# Reshaping a nanobody against a fungal stress-response barrel protein

The surface this nanobody covers is mostly helical, with an adjoining loop and the edge of a strand, and it mixes small hydrophobic side chains with polar and charged ones. It belongs to a stress-response A/B barrel domain-containing protein from Tremellomycetes, of which the sequence here may be a single domain. Every structure and every verdict on binding below comes from computation, and none from measurement.

Target sequence: MGKIIHIVLWKLKGNHEVAKEAISALYKVPGAESMKLGPPLIDARAKGFNWGLYSVFSSSEALQKYAVSEEHVKVVENNVKPNIEDILAYDFELDA

Starting nanobody: EVQLVESGGGLVQAGGSLRLSCVASGIDVSDTFLAWYRQPPGNERDWVATIVRDSTLYADSVKGRFTVSRDNAKNTLYLQMNSLEPEDTATYYCWDNVNYIWGQGTLVTVSS

Predicted structure:
Amino acid sequence: MGKIIHIVLWKLKGNHEVAKEAISALYKVPGAESMKLGPPLIDARAKGFNWGLYSVFSSSEALQKYAVSEEHVKVVENNVKPNIEDILAYDFELDA
Amino acid sequence: EVQLVESGGGLVQAGGSLRLSCVASGIDVSDTFLAWYRQPPGNERDWVATIVRDSTLYADSVKGRFTVSRDNAKNTLYLQMNSLEPEDTATYYCWDNVNYIWGQGTLVTVSS
């Protein structure tokens, strides 16, 4: 079982600076080996998605535990969901 | 638009069984990240079970008694609950971790 790359793209709503700050609470949720938030390099190719997450998990089980953890669900409900109008998630396994 | 609709809750005697359903629209249950949670009366929401593709995980409190499964043709997630105990009394929710969507919940009451 290889590492999992967890990519999430959002369409932010409302004040984007406020939304980005709120979503940064994800950095405090444990479980990922690494986690980075950032904007698209080229907006025209991003199909309206304007904020993104790149993260790495040691296994599919690690990603699942992270995703269902109380810490993660609270951040999603309080910090992420209120600030987005759309989401695209894309996960894949790194080959050894 | 993603929607999740739970059903199958009700009143059941301790030791009994129920099967909950979560009918999905706007997503394909065969390749998504779905979970069951429950919220006991007066308590916080607890994770119950997860299914991702063919991988399943269960909370220790339900392991061996509950089984999560899906029917891809009906686009439906199931939770089979056996050997029910009064502490299993809760509103049960389906969760789509991809789109951050909760269903409305279905109430399960287990009487002693």

Numbering runs sequentially along each chain, without an antibody numbering scheme. At the outset, the binder's F33 in CDR1 lies against target Q64, A67 and V68, while CDR2 meets target E61 and Q64. In CDR3, Y100 reaches toward target K81 and I87. The framework takes part too, with Y37 and W47 at target V68, and R45 and W102 at target E77.

Each design is compared with the parent, meaning the best design so far. Swaps always refer to binder residues.

## F33→I

What happens when this CDR1 ring becomes a branched aliphatic side chain?

Prediction: The swap is computed to be unfavorable, and the parent stays. F33 rests against target Q64, A67 and V68, whereas with isoleucine the complex cannot be placed reliably. Both residues are hydrophobic, so the ring's reach and flat shape may be what this stretch of helix needs.

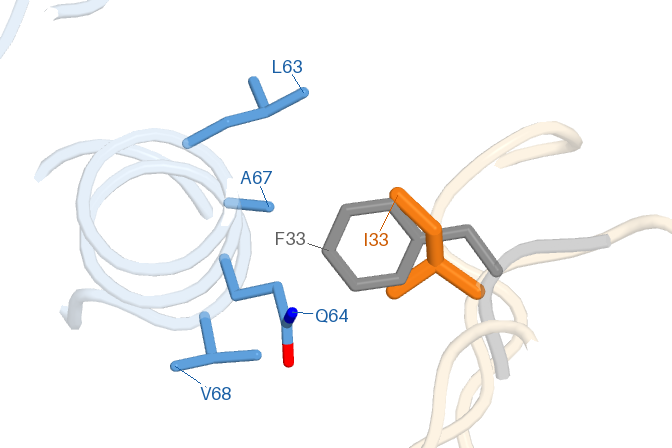
F33→I beside target L63, Q64, A67 and V68, with the old side chain gray, the new one orange and target residues blue. Here and below, any dashes link polar atoms that lie close in one sampled model; the text counts only contacts that most of the models share.

## N97→D + Y100→F

How does CDR3 respond to gaining a negative charge and losing a hydroxyl?

Prediction: Together the swaps are computed to be unfavorable, and neither is kept. In the parent, N97 grazes target A67 and H72. Y100 lies across target V76, V80, K81, I84 and I87, and its backbone hydrogen-bonds to K81. The variant has no dependable pose, so either the new charge or the missing hydroxyl could be responsible.

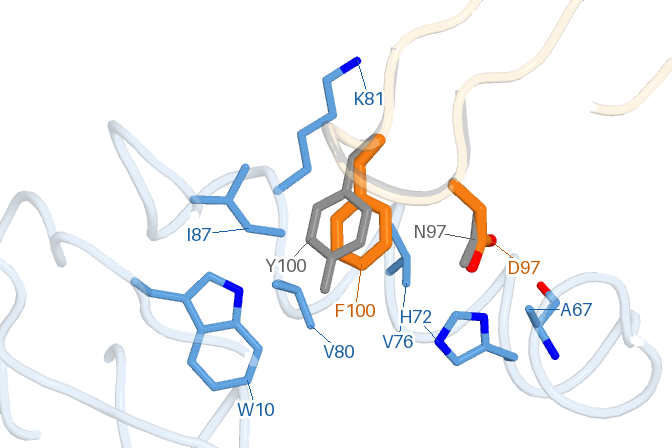
N97→D + Y100→F overlaid on the parent's pose, near target A67, H72, V76, K81 and I87.

## L57→F

What does an aromatic ring do in place of this CDR2 leucine?

Prediction: It is computed to be favorable, and this design becomes the parent. Like leucine, phenylalanine sits against target E61 and Q64, although the binder's S55 loses its hydrogen bond to Q64. A broad ring plausibly covers the carbon portions of those long polar side chains more fully.

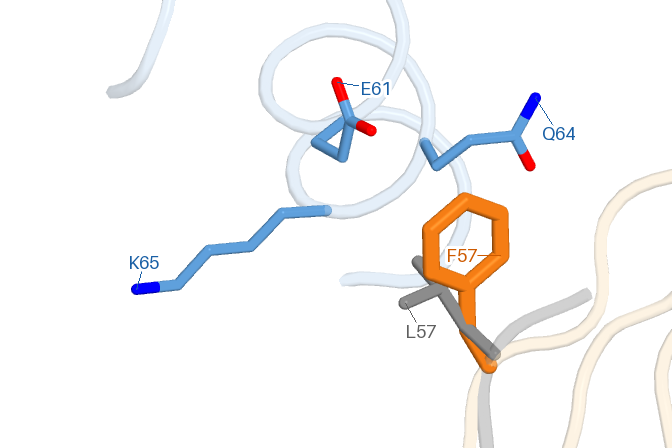
L57→F with target E61, Q64 and K65.

## T32→S

Does removing a methyl group in CDR1 matter?

Prediction: The swap is computed to be about neutral, so the parent keeps T32. Neither threonine nor serine makes lasting contact with the target, which fits the lack of effect.

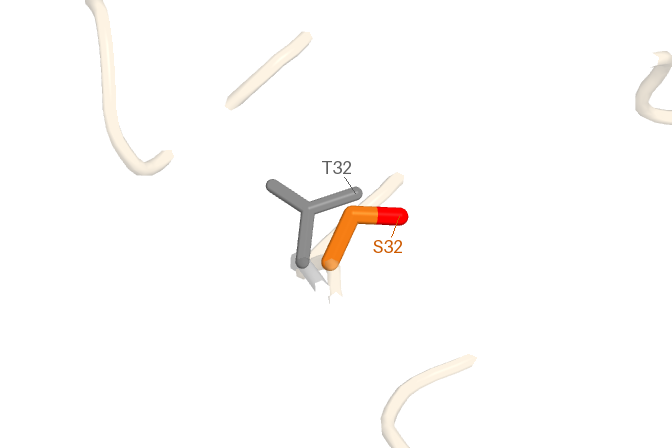
T32→S, with no target residue near enough to draw.

## N99→Y + Y100→S

What if the CDR3 tyrosine moves back one position, leaving serine in its place?

Prediction: The pair is computed to be favorable, and both swaps pass into the new parent. N99 has no consistent partner, while Y99 brushes target K81. S100 gives up the tyrosine's contacts with target V76, V80, I84 and I87, but stays against K81 and keeps the backbone hydrogen bond to it. The binder's Y37 also loses contact with target V73.

These contacts do not readily explain the gain, and this design alone cannot divide the credit between the swaps.

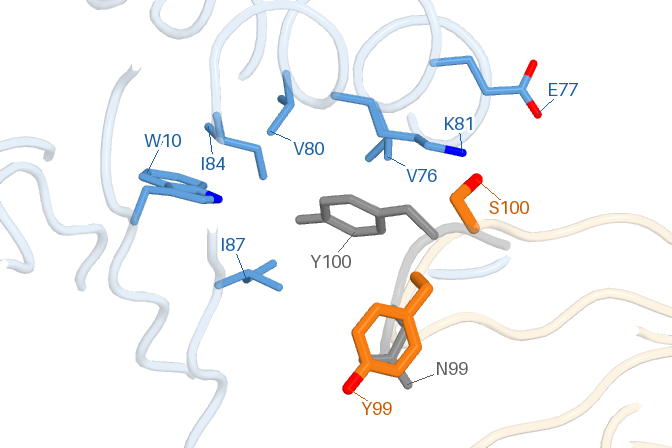
N99→Y + Y100→S among target V76, E77, V80, K81, I84 and I87.

## V98→L

What comes of lengthening this CDR3 side chain by one carbon?

Prediction: A strongly favorable change is computed, and L98 is carried forward. Valine only skims target I87, on the strand, whereas leucine settles against it. The extra reach probably lets the two branched hydrophobic side chains close a gap and shield each other from water.

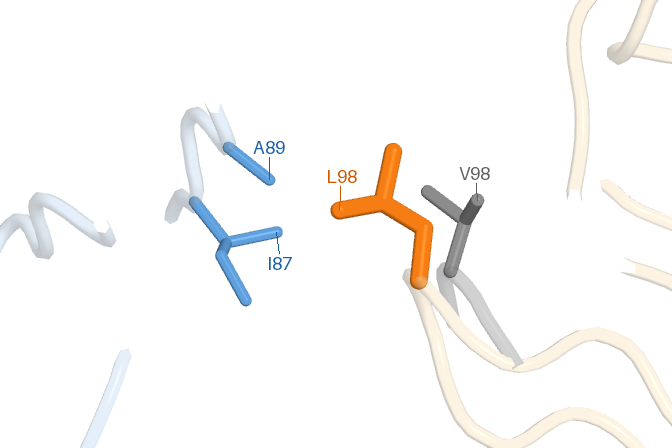
V98→L next to target I87 and A89.

## T50→I

How does isoleucine fare in place of this CDR2 threonine?

Prediction: The swap is computed to be strongly unfavorable and is dropped. In the parent, T50 both touches target Q64 and hydrogen-bonds to it. Isoleucine has no hydroxyl and leans on target V68 instead.

Elsewhere, the binder's E44 gains a salt bridge to target K74 and its V52 gains contact with Q64, without making up the loss. The likely cost is that the glutamine's amide loses a polar partner within the interface.

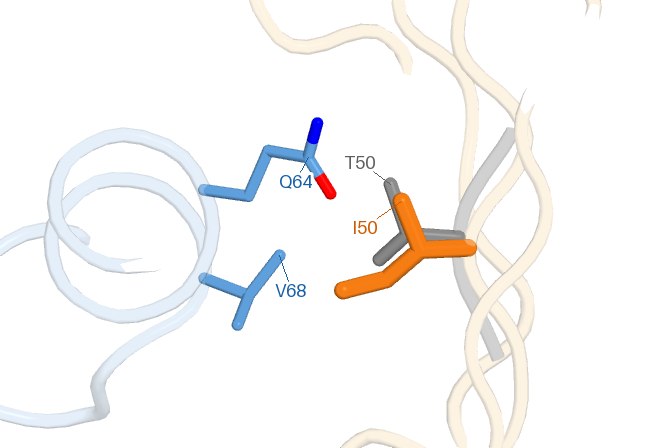
T50→I with target Q64 and V68.

## T50→F + W95→Y

What follows from adding a ring in CDR2 while shrinking one in CDR3?

Prediction: This design is computed to be strongly unfavorable, leaving the parent in place. There, T50 bonds to target Q64 and W95 rests on target V73, but the variant finds no trustworthy placement. Losing the threonine hydroxyl would fit the isoleucine result, though crowding by phenylalanine or the smaller ring at 95 may also contribute.

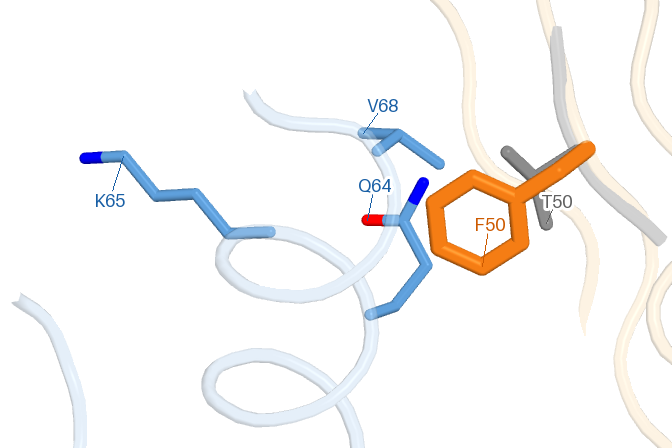
T50→F superimposed on the parent's pose, with target Q64, K65 and V68.

## D28→I

What is the effect of trading a CDR1 acid for a hydrophobic residue?

Prediction: Essentially no change is computed, and D28 remains. Neither side chain engages the target consistently, so even this sharp change in chemistry seems to have little to act on.

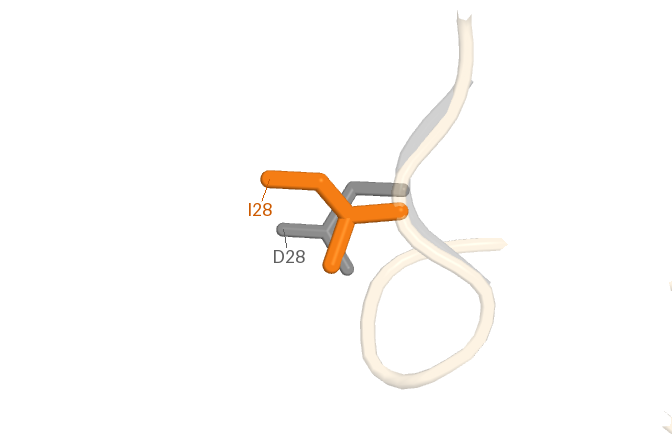
D28→I, with no target residue in drawing range.

## D31→K

And what about reversing a charge in the same loop?

Prediction: The reversal is computed to be roughly neutral and is not adopted. The target's surface includes several glutamates, but lysine here finds no regular partner, and neither does the original aspartate.

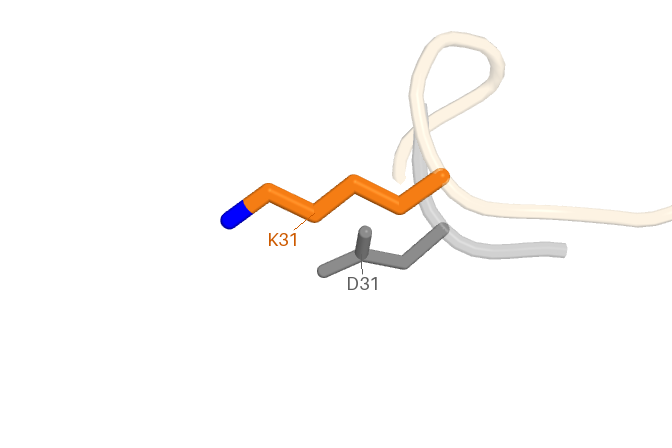
D31→K, with no target residue close enough to show.

## F33→Y + L98→K

How does the design take a hydroxyl in CDR1 together with a positive charge in CDR3?

Prediction: The combination is computed to be strongly unfavorable, and the parent stands. Y33 keeps contact with target Q64 but exchanges A67 and V68 for L63. K98 only grazes target I87 and A89, where leucine sits firmly on I87. Each swap brings a polar group to a largely nonpolar patch, so either or both may be costly.

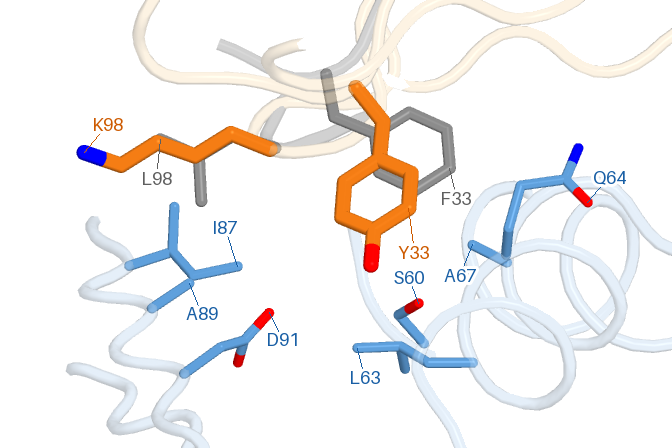
F33→Y + L98→K with target L63, Q64, A67, I87 and A89.

## F33→H + F57→L

What happens with histidine in CDR1 and the original leucine back in CDR2?

Prediction: The outcome is computed to be strongly unfavorable, so both phenylalanines stay. In the parent they flank target Q64, with F33 also on target A67 and V68, and F57 on target E61. The variant's position on the target is uncertain. Leucine at 57 has already proved the weaker option in the models, and the smaller, more polar histidine may add to the loss.

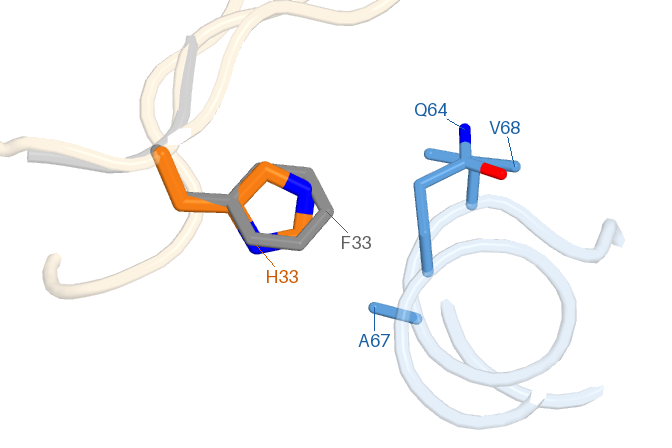
F33→H laid over the parent's pose, with target Q64, A67 and V68.

## L98→M

How does an unbranched hydrophobic side chain compare with leucine in CDR3?

Prediction: Methionine is computed to be unfavorable, and L98 is retained. M98 keeps the contact with target I87 and extends to A89, so touching more of the target does not ensure a better result. Leucine's branched, less flexible shape may simply fit I87 more snugly.

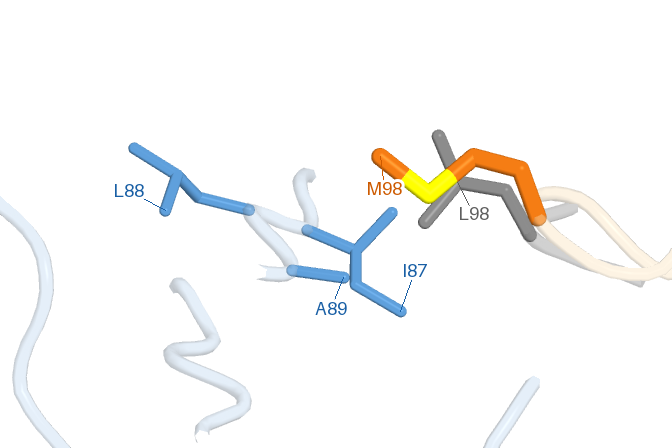
L98→M along target I87, L88 and A89.

## D31→K + T32→S

What do these two CDR1 swaps do when made together?

Prediction: Jointly they are computed to be favorable, and both enter the parent. Neither position holds a contact with the target, before or after. The contact gained is elsewhere, where the binder's S100 again lies against target K81. Each swap was about neutral alone, and the contacts leave the gain largely unexplained, though an indirect effect on loop shape is possible.

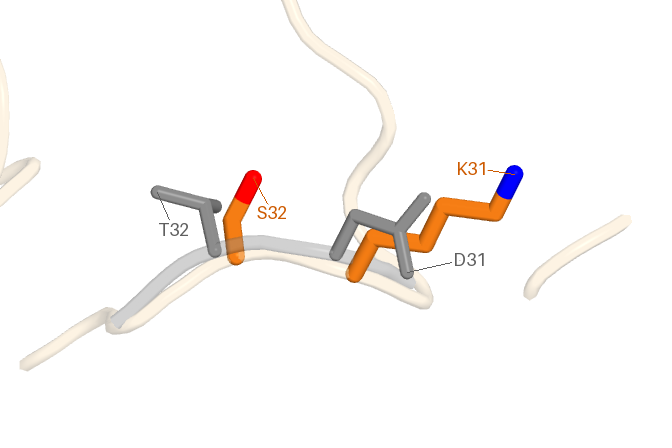
D31→K + T32→S, with no target residue near enough to appear.

## F57→L + S100→P

What results from leucine in CDR2 combined with proline in CDR3?

Prediction: These swaps are computed to be strongly unfavorable and are discarded. L57 still meets target E61 and Q64. In this parent, S100 hydrogen-bonds to target E77, which proline cannot do. P100 rests on target V76 instead of K81, though the backbone bond to K81 survives.

The binder's T50 also loses its bond to target Q64, W95 leaves target V73, and Y99 leaves target I87. Contacts gained by the binder's Y37, V52 and S55 do not compensate. Proline's rigidity may shift the loop, but its effect cannot be separated from that of leucine.

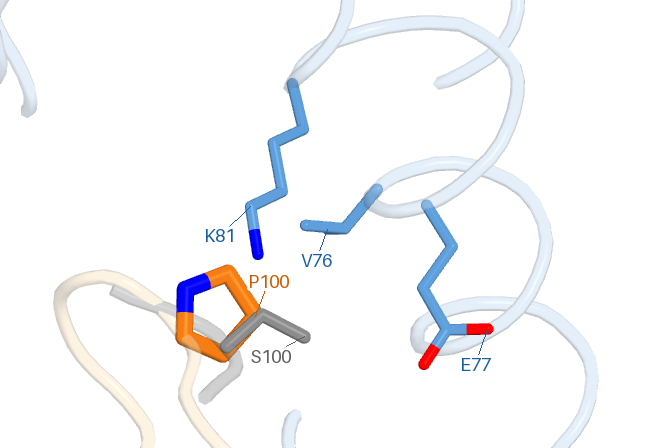
S100→P with target V76, E77 and K81.

## S100→Y

How does the original tyrosine behave in the present CDR3?

Prediction: Restoring it is computed to be unfavorable, so S100 stays. Y100 spreads over target V76, K81 and I87 and preserves the backbone bond to K81, but the hydrogen bond to target E77 disappears. With L98 and Y99 already covering I87 in the parent, a small donor for the glutamate appears more useful than another ring.

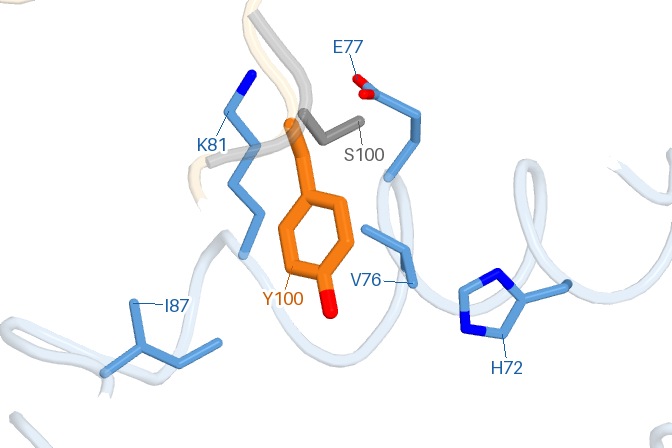
S100→Y amid target H72, V76, E77, K81 and I87.

## What this target wants from a binder

The best design overall carries D31→K + T32→S + L57→F + V98→L + N99→Y + Y100→S. It is computed to be far more favorable than the start, and its interface is modelled with confidence.

Final nanobody: EVQLVESGGGLVQAGGSLRLSCVASGIDVSKSFLAWYRQPPGNERDWVATIVRDSTFYADSVKGRFTVSRDNAKNTLYLQMNSLEPEDTATYYCWDNLYSIWGQGTLVTVSS

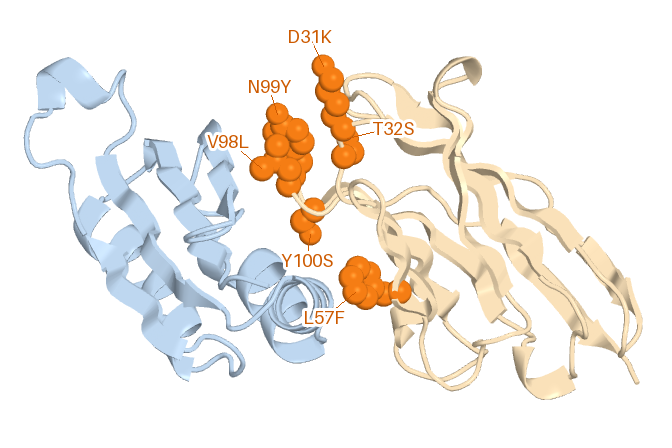
The whole final complex, with the target pale blue, the binder pale orange and side chains that differ from the start as orange spheres.

Around target Q64, the predictions favor phenylalanine at binder positions 33 and 57, with threonine at 50 to hydrogen-bond to the glutamine. On the strand they favor leucine at 98 against target I87, over valine or methionine, with Y99 alongside. At 100 they favor serine, which bonds to target E77 while its backbone holds target K81.

The binder's Y37 and W47 at target V68, W95 at target V73 and W102 at target E77 complete the modelled interface, though none is tested alone. K31 and S32 help as a pair for reasons that remain unclear.

The predictions argue against replacing the ring at 33 with isoleucine, putting hydrophobic residues at 50, or returning tyrosine to 100. Designs with polar rings at 33, aspartate at 97, lysine at 98 or proline at 100 also fare poorly, but those swaps appear only in combinations, so their individual costs are unknown.